Varying a minibinder against a DUF4440 domain protein

The target is a DUF4440 domain-containing protein from Pseudomonadota, and the chain used here may be just one domain of it.

Target sequence: MNGIETIARYEAALRDAMLANDVVTLSELIDDDLVFTAPDGQVLSKDDDLDAHRARLLRLHRLDIIETRSRRVGEMVVTVTKAELSGHFGSTPIDGQFAYTRLWRASGARWRVIAGHASRIG

Starting sequence of the 94-residue binder: MKALAIGQSKPDEKGNMVAVVIIDEKIFLLDLDFKNEKIKQVYKQVKRKFEPVSVEEIEELGVDAEDLLKFIIELQKKDPTKLISYEEYKEEVK

The predicted pose of the binder on its target:
């Protein structure tokens, strides 16, 4: 019921699933209507995001949450999760600090991401 | 609170960037020219994709598109990860 406190656990679950390329868990945490914008502005669907994990295009060795800020927006919650990342996207290394902004919407007894964006911040 | 910026890409060398905003719980993507401070195209989220719409879709929700653009540009210059609405931003810069 308290979306802010609950969403911190959802952010942690998402982090764990991303790090493990756990497509089953990711599919449960991501809304079918997801639109996600990558750091370069490319727009990705849920299927695009899951495919990247399934194909191991995105391979993370580290995803350490530094902080999560959150704010209610109507019946939704927006989060900004700053994290240290280490890994690869395809042949391109990922190393540095990123901010993931996510819009979470309640769906029954759980929350799912319906929009998001990733930015490199350091 | 009318418009909340929830994400912005970093502008490329030509100034291309995108910004995602929530207006009245509707999600819009703005394709922007950061260098020339222009909105190139507005998209509205419809199910699984962003559909192109006119700037009037935002203005019909009570948000001035030029003011929204200025807000996004300033946020990009200062802290693009800040969770702040356009209304709150105007209050801070008074």
């Amino acid at each position: 019921m308290n979306g802010i406190e609950t969403i911190a656990r959802y952010e942690a679950a998402l982090r764990d699933a991303m790090l493990a390329n756990d497509v089953v868990t990711l599919s449960e945490l991501i809304d079918d209507d997801l639109v996600f914008t990558a750091p370069d502005g490319q727009v990705l669907s849920k299927d695009d995001d899951l495919d990247a994990h399934r194909a191991r295009l995105l391979r993370l060795h580290r995803l350490d949450i530094i902080e999560t800020r959150s704010r209610r927006v109507g019946e939704m919650v927006v989060t900004v999760t700053k994290a240290e990342l280490s890994g690869h996207f395809g042949s391109t290394p990922i190393d540095g600090q990123f901010a993931y902004t996510r819009l979470w919407r309640a769906s029954g007894a759980r929350w799912r991401v319906i929009a998001g964006h990733a930015s490199r911040i350091g | 609170m009318k418009a909340l910026a929830i994400g912005q890409s970093k502008p490329d060398e030509k100034g291309n960037m995108v910004a995602v905003v929530i207006i009245d719980e509707k999600i819009f993507l703005l394709d922007l020219d950061f260098k020339n401070e222009k909105i190139k195209q507005v998209y509205k989220q419809v199910k699984r994709k962003f559909e192109p719409v006119s700037v009037e879709e935002i203005e019909e929700l009570g948000v001035d598109a030029e003011d929204l653009l200025k807000f996004i540009i300033e946020l990009q210059k200062k802290d693009p990860t800040k969770l702040i609405s356009y209304e709150e931003y105007k209050e801070e810069v008074k």

The site lies mostly on the target's strands. It offers nonpolar side chains, including Val35, Val43, Val78, Val80, Leu103 and Ile114, alongside the polar Thr101, His117 and Ser119 and the positively charged Arg69, Arg71 and Arg120. All structures and binding outcomes here come from prediction rather than measurement. Each mutant is made from, and compared with, the parent sequence, meaning the best design so far. Mutations always refer to the binder.

After I27F and Q45F, the predicted interface is less stable. In the parent sequence, Ile27 rests against target Leu103 and Ile114, while Gln45 touches target Val35 and hydrogen-bonds to the backbone of Asp33. Phenylalanine cannot make that side-chain bond and may crowd either strand position, but the mutant cannot be placed reliably enough to check. Neither mutation is kept.

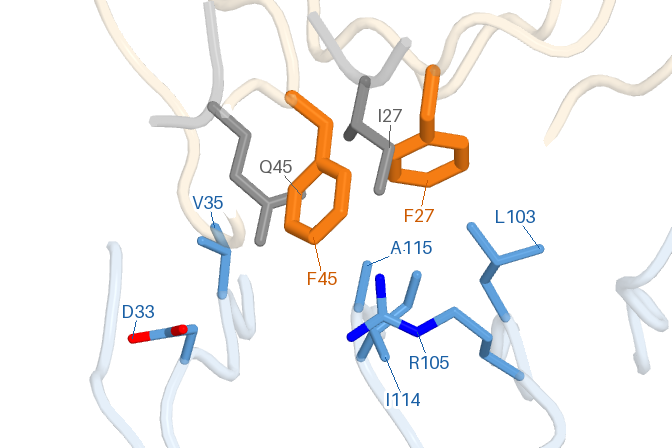
I27F and Q45F, with old side chains gray, new ones orange, and target residues including Asp33, Val35, Leu103 and Ile114 blue. These views use one predicted model apiece and draw its polar contacts as dashes; the text follows the consensus of the predictions, so the two can differ.

The mutant with I22V, E25W and E88M is predicted to bind far more weakly than the parent sequence. Beforehand, binder Ile22 meets target Leu103, Glu25 lies against target Met76, and Glu88 forms a salt bridge with target Arg71. No dependable arrangement emerges afterward, so valine's shorter reach and methionine's lack of charge are only possible causes. The parent sequence stays.

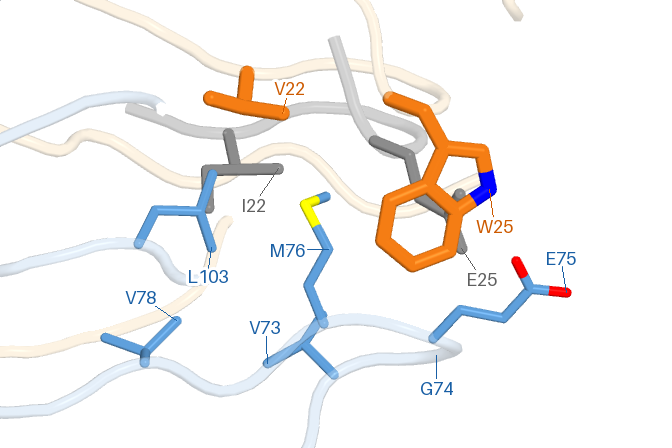
E25W and I22V near target Val73, Met76, Val78 and Leu103.

When G7H, E25M and R48F are introduced, the modelled complex is much weaker, and they are dropped. Binder Gly7 originally grazes target His117, Glu25 touches target Met76, and Arg48 bonds to the backbone of target Asp32 while pairing with Asp47. Phenylalanine cannot replace arginine's polar interactions, which may matter, although the mutant's placement is uncertain.

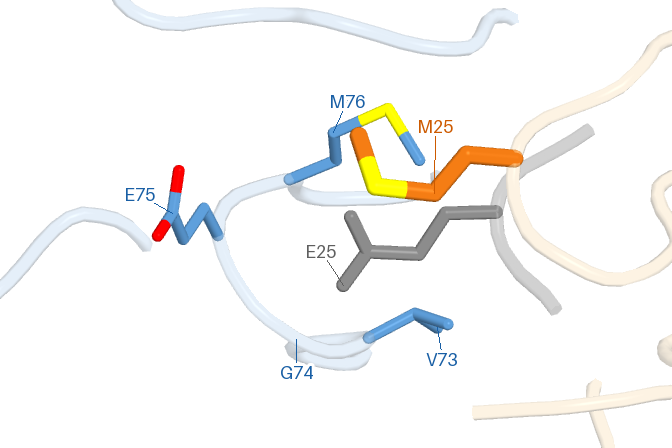
E25M beside target Val73, Gly74, Glu75 and Met76.

Once I6P, K10R and V20L are made, the binder is predicted to hold the target far more tightly. Binder Pro6 keeps isoleucine's contact with target Val78 and its backbone hydrogen bond to Thr101, and adds packing against that threonine. Proline restricts the backbone, so it may steady this loop. Binder Arg10 lies against target Arg120, whereas lysine only brushed target Pro39. In the binder's first strand, Leu20 reaches target Gly116, whereas valine hardly met target Thr37.

Elsewhere, binder Asp79 gains a salt bridge to target Arg69, while some packing, including binder Val18 against target Gly41, disappears. The credit cannot be divided among the mutations, and all three enter the parent sequence.

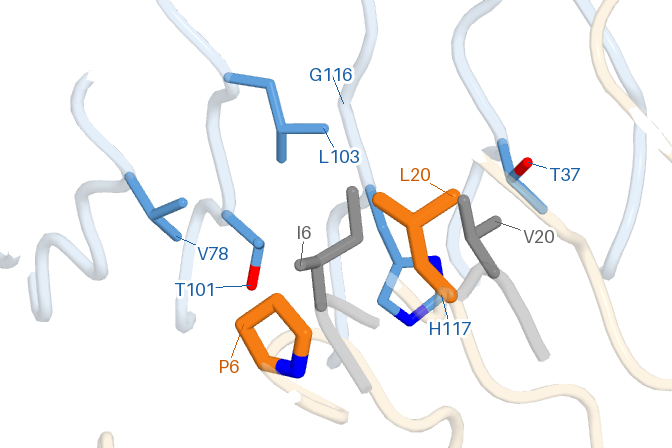
I6P and V20L among target Thr37, Val78, Thr101 and Gly116.

Should E25W and I27Q be adopted, the target is expected to be held far more weakly. Binder Glu25 now bonds to the backbone of target Glu75, despite their like charges, and Ile27 nestles against target Leu103, Ile114 and Ala115. Polar glutamine probably suits that nonpolar patch poorly, though the new contacts cannot be trusted. The parent sequence is unchanged.

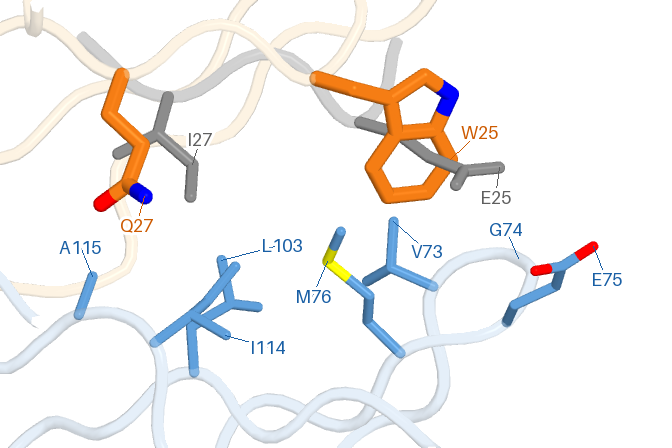
E25W and I27Q with target Glu75, Met76, Leu103, Ile114 and Ala115.

Q8L with K82Y likely makes a tighter binder, according to the prediction. Both loop positions make only glancing contact before and after, position 8 with target His117 and Ser119 and position 82 with target Arg69. These contacts do not explain the gain. It may be indirect, since binder Arg10 acquires a backbone hydrogen bond to target Ser119, although binder Glu25 leaves target Met76. Both mutations are carried forward.

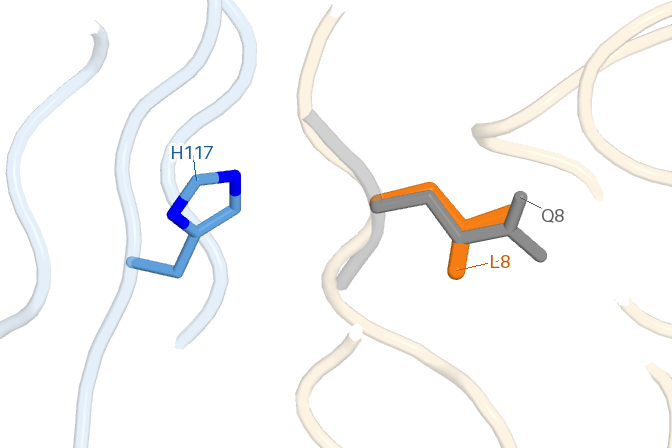
Q8L beside target His117.

The computed interface after S9I, R10K and E88N is far less stable. Binder Ile9 presses against target His117 but lacks the backbone hydrogen bond seen with serine. Lys10 gives up arginine's bond to target Ser119 and its packing against Arg120, and neutral Asn88, in the binder's third helix, loses the salt bridge to target Arg71. New contacts elsewhere, including binder Arg48 pairing with target Asp32, apparently cannot compensate. The mutant is set aside.

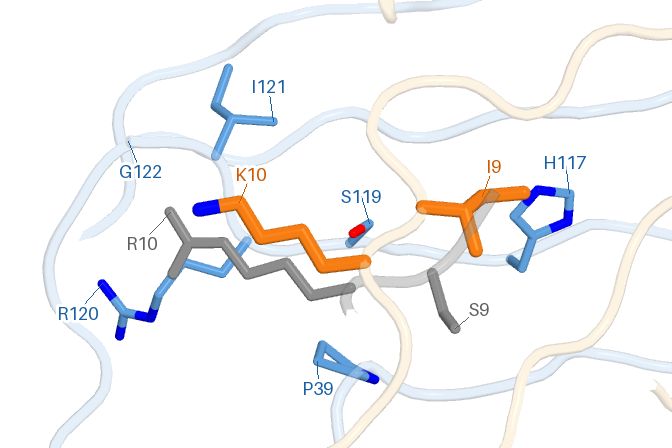
R10K and S9I near target His117, Ser119 and Arg120.

With Y43S and T81S, predicted binding is weaker than for the parent sequence, which stays. Binder position 43 has no consistent target contact in either form. Ser81 retains threonine's hydrogen bonds to target Arg69 and Lys82 but loses its packing against Val80, Lys82 and Ile121. The missing methyl group may be responsible, or removing tyrosine may unsettle the binder's third strand.

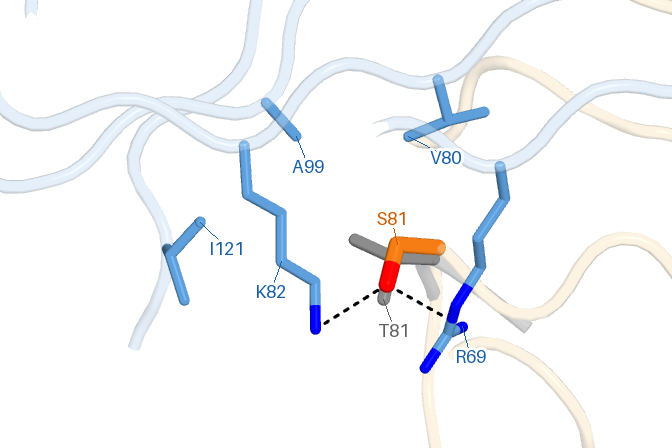
T81S among target Arg69, Val80, Lys82 and Ile121.

When I27Y and Q45V are introduced, the predicted complex is far weaker. The binder sits differently, with Tyr27 meeting target Arg72 and Glu75 instead of the patch around Leu103. Binder Val45 only skims target Arg72, and glutamine's bonds to the backbone of target Asp33 and Ile114 are gone. The original pair plausibly helps set the binder's orientation, and it is retained.

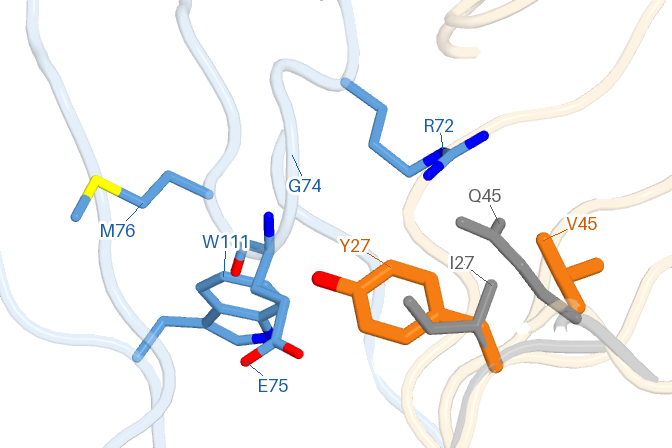
I27Y and Q45V near target Arg72, Glu75 and Trp111, with the old binder overlaid on the new pose.

Once S9H and R10L are made, the modelled binder holds on much more loosely. Position 9 trades its backbone hydrogen bond to target His117 for packing against Ser119. Binder Leu10 scarcely reaches target Arg120 and lacks the backbone bond to Ser119. Side-chain packing seems a poor substitute for this loop's hydrogen bonds, and neither mutation is kept.

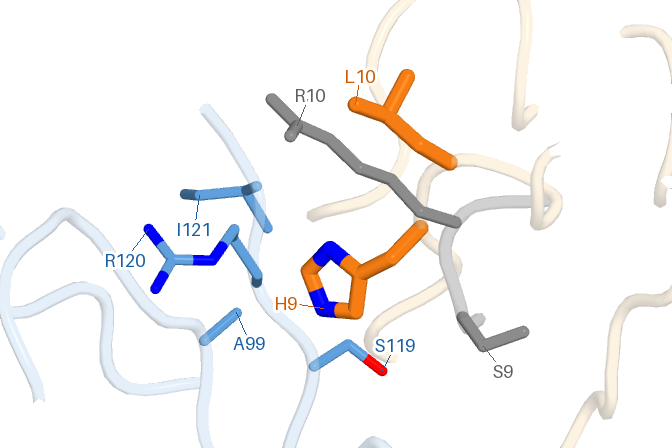
S9H and R10L near target Ser119, Arg120 and Ile121, with the old binder overlaid on the new pose.

Should P6I and I27M be adopted, a far weaker hold is expected. Binder Ile6 touches target Gly116 instead of Val78 and Thr101, while flexible Met27 keeps only target Ala115 from isoleucine's patch. Binder Ser9 and Arg10 also lose their backbone bonds to target His117 and Ser119 as others form, suggesting that the loop slips along the site. The parent sequence stands.

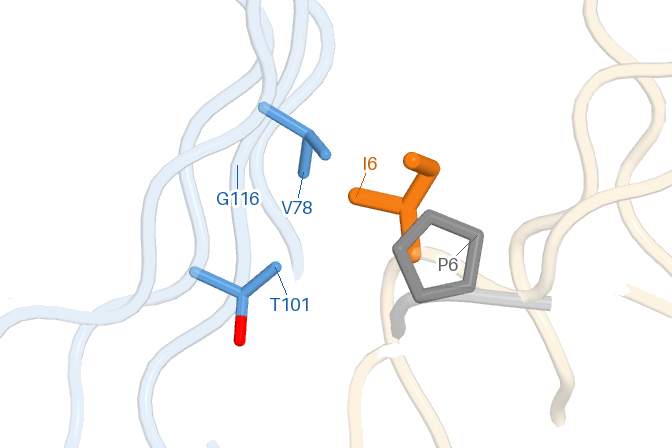
P6I with target Val78, Thr101 and Gly116, with the old binder overlaid on the new pose.

K2L with L4V is predicted to make a much looser binder. Replacing binder Lys2 removes a positive charge near target Arg71, but shortening Leu4 sacrifices packing against target Arg71 and Val78. Neither new residue makes lasting contact, and binder Pro6 loses its grip on target Val78 and Thr101. Leu4 may therefore help pin down the start of the chain. Both mutations are discarded.

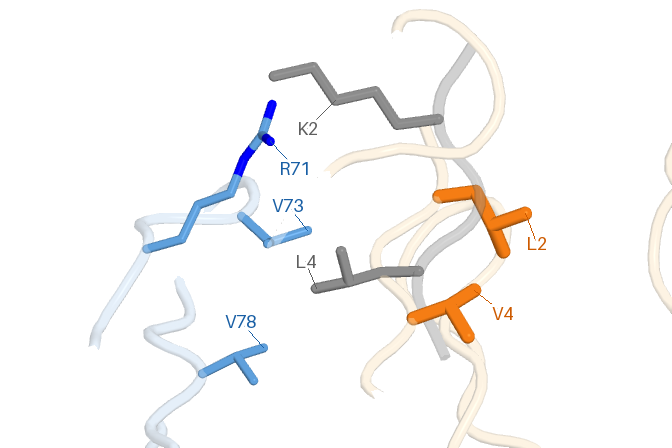
L4V and K2L near target Arg71, Val73 and Val78.

After P6W and R10E, the modelled interface is much less stable. Binder Trp6 spreads across target Val78, Thr101, Leu103, Ala115 and Gly116, yet loses the backbone bond to Thr101. Binder Glu10 hardly engages target Arg120 despite their opposite charges, and its bond to Ser119 is gone. Broader packing and matching charges apparently do not offset the lost backbone bonds, and the parent sequence remains.

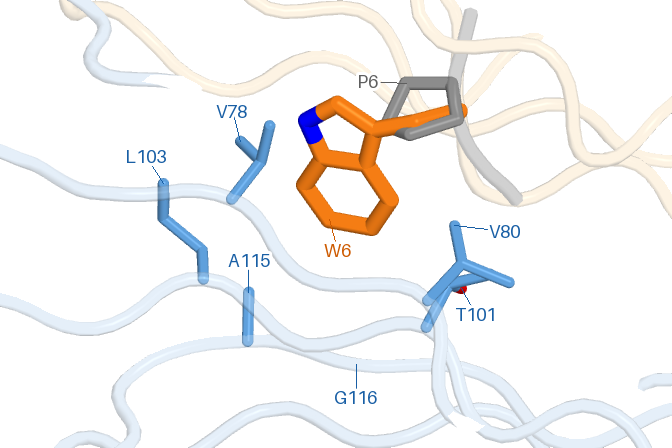
P6W among target Val78, Thr101, Leu103, Ala115 and Gly116.

The mutant with V18N and I84M is predicted to bind more strongly than the parent sequence. Binder Val18 only grazes target Thr37 and His117, whereas asparagine's amide hydrogen-bonds to that histidine. Position 84 stays at the fringe of target Arg71. Meanwhile, binder Met1 settles against target Arg71 and Val73, Leu20 shifts from target Gly116 to His117, and Ser9 loses its bond to target His117. The amide bond is a plausible contributor, but it is not tested alone. Both mutations join the parent sequence.

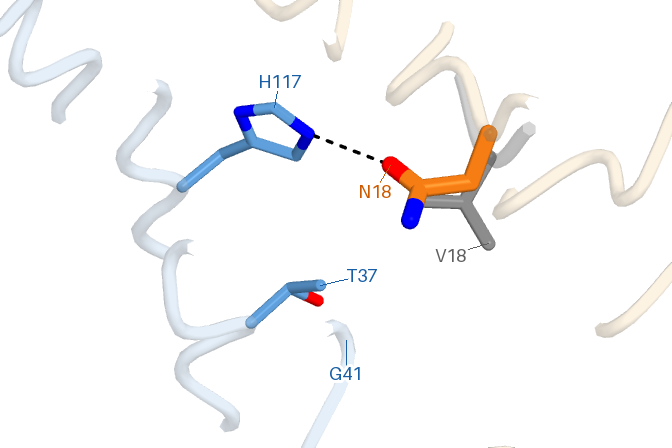
V18N beside target Thr37, Gly41 and His117.

When P6I, S9Y and R48D are introduced, the computed complex is far weaker. Binder Ile6 keeps the backbone bond to target Thr101 but not proline's packing there, and Asp48 touches target Asp33 as arginine did. Binder Tyr9 reaches target Thr37, Gly41 and His117 and bonds to the backbone of Ala38. Its bulk may displace its neighbours, since binder Arg10 and Asn18 lose their bonds to target Ser119 and His117. None of these mutations is kept.

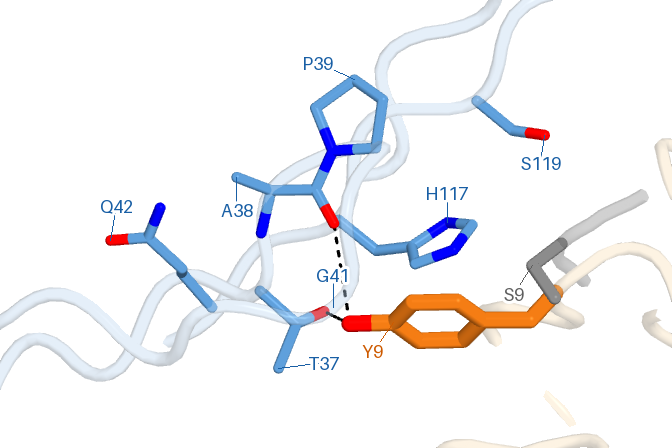
S9Y among target Thr37, Ala38, Gly41 and His117.

Once N18Y, F50Y and L83Y are made, predicted binding is far looser. In the parent sequence, Asn18 bonds to target His117, Phe50 covers target Val35 and Val43, and Leu83 fits against target Arg69, Ser70, Arg71 and Val80. Tyrosine adds bulk and a hydroxyl at each position, but without a reliable placement the cause stays unresolved. The mutant is dropped.

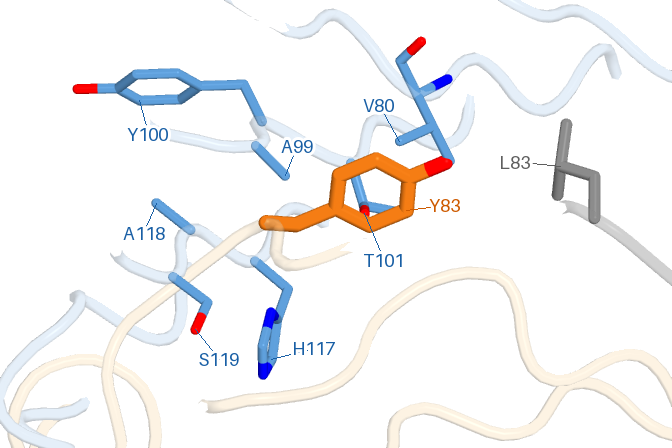
L83Y near target Val80, Ala99, Thr101 and His117, with the mutant overlaid on the earlier design's pose.

Should P6N, G7Q and Q45W be adopted, the target is expected to be held much more weakly. They replace binder Pro6 against target Val78 and Thr101, add a side chain where Gly7 skims target Thr101 and His117, and remove the amide that bonds to target Asp33 and Ile114. Any of these could matter, as the mutant finds no convincing position. The parent sequence is retained.

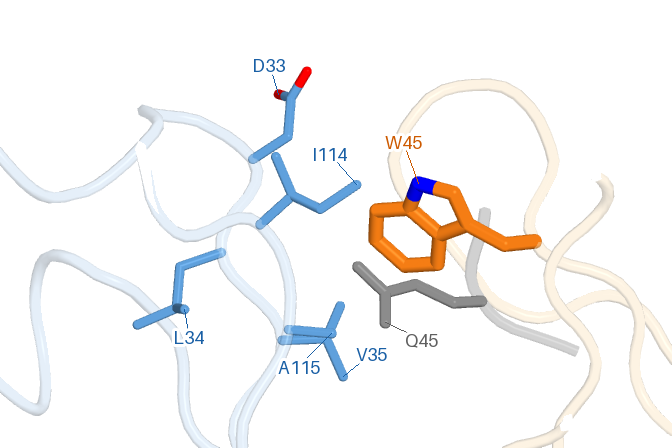
Q45W near target Asp33, Val35 and Ile114.

The best design overall carries I6P, Q8L, K10R, V18N, V20L, K82Y and I84M. It is predicted to bind far better than the start, and its interface is modelled with confidence.

Final sequence: MKALAPGLSRPDEKGNMNALVIIDEKIFLLDLDFKNEKIKQVYKQVKRKFEPVSVEEIEELGVDAEDLLKFIIELQKKDPTYLMSYEEYKEEVK

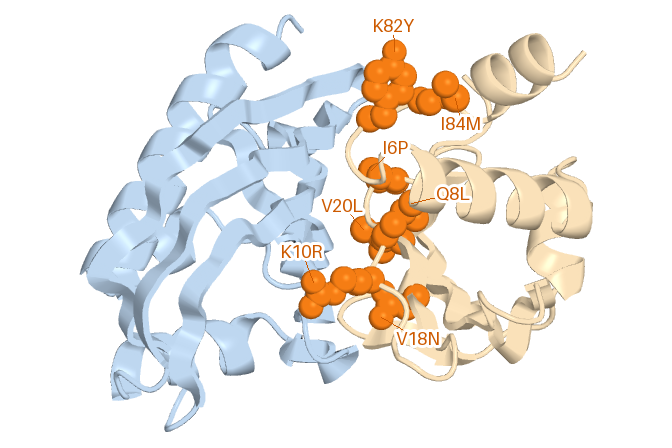
The whole final complex, with the target pale blue, the binder pale orange, and side chains that differ from the start as orange spheres.

Because every mutant combines mutations, preferences at single positions are inferences. In the binder's opening loop, the predictions favor Leu4 against target Arg71 and Val78, rigid Pro6 against target Val78 and Thr101, and long Arg10 against target Arg120, with backbone hydrogen bonds to target Thr101 and Ser119. In the binder's strands, they favor aliphatic Leu20, Ile22 and Ile27 over target His117, Leu103 and Ile114, and aromatic Phe50 over target Val35 and Val43. Amides suit positions 18 and 45, bonding to target His117 and the target backbone respectively. Near the binder's other end, Thr81 and Leu83 cover target Val80, while acidic Asp79 and Glu88 pair with target Arg69 and Arg71.

The predictions disfavor mutants that enlarge binder positions 7 or 9, make Glu25 hydrophobic, shorten Leu4, or replace Pro6, Arg10, Ile27, Gln45 or Glu88. Overall, they favor snug packing that preserves backbone hydrogen bonds over extra bulk or simple charge matching.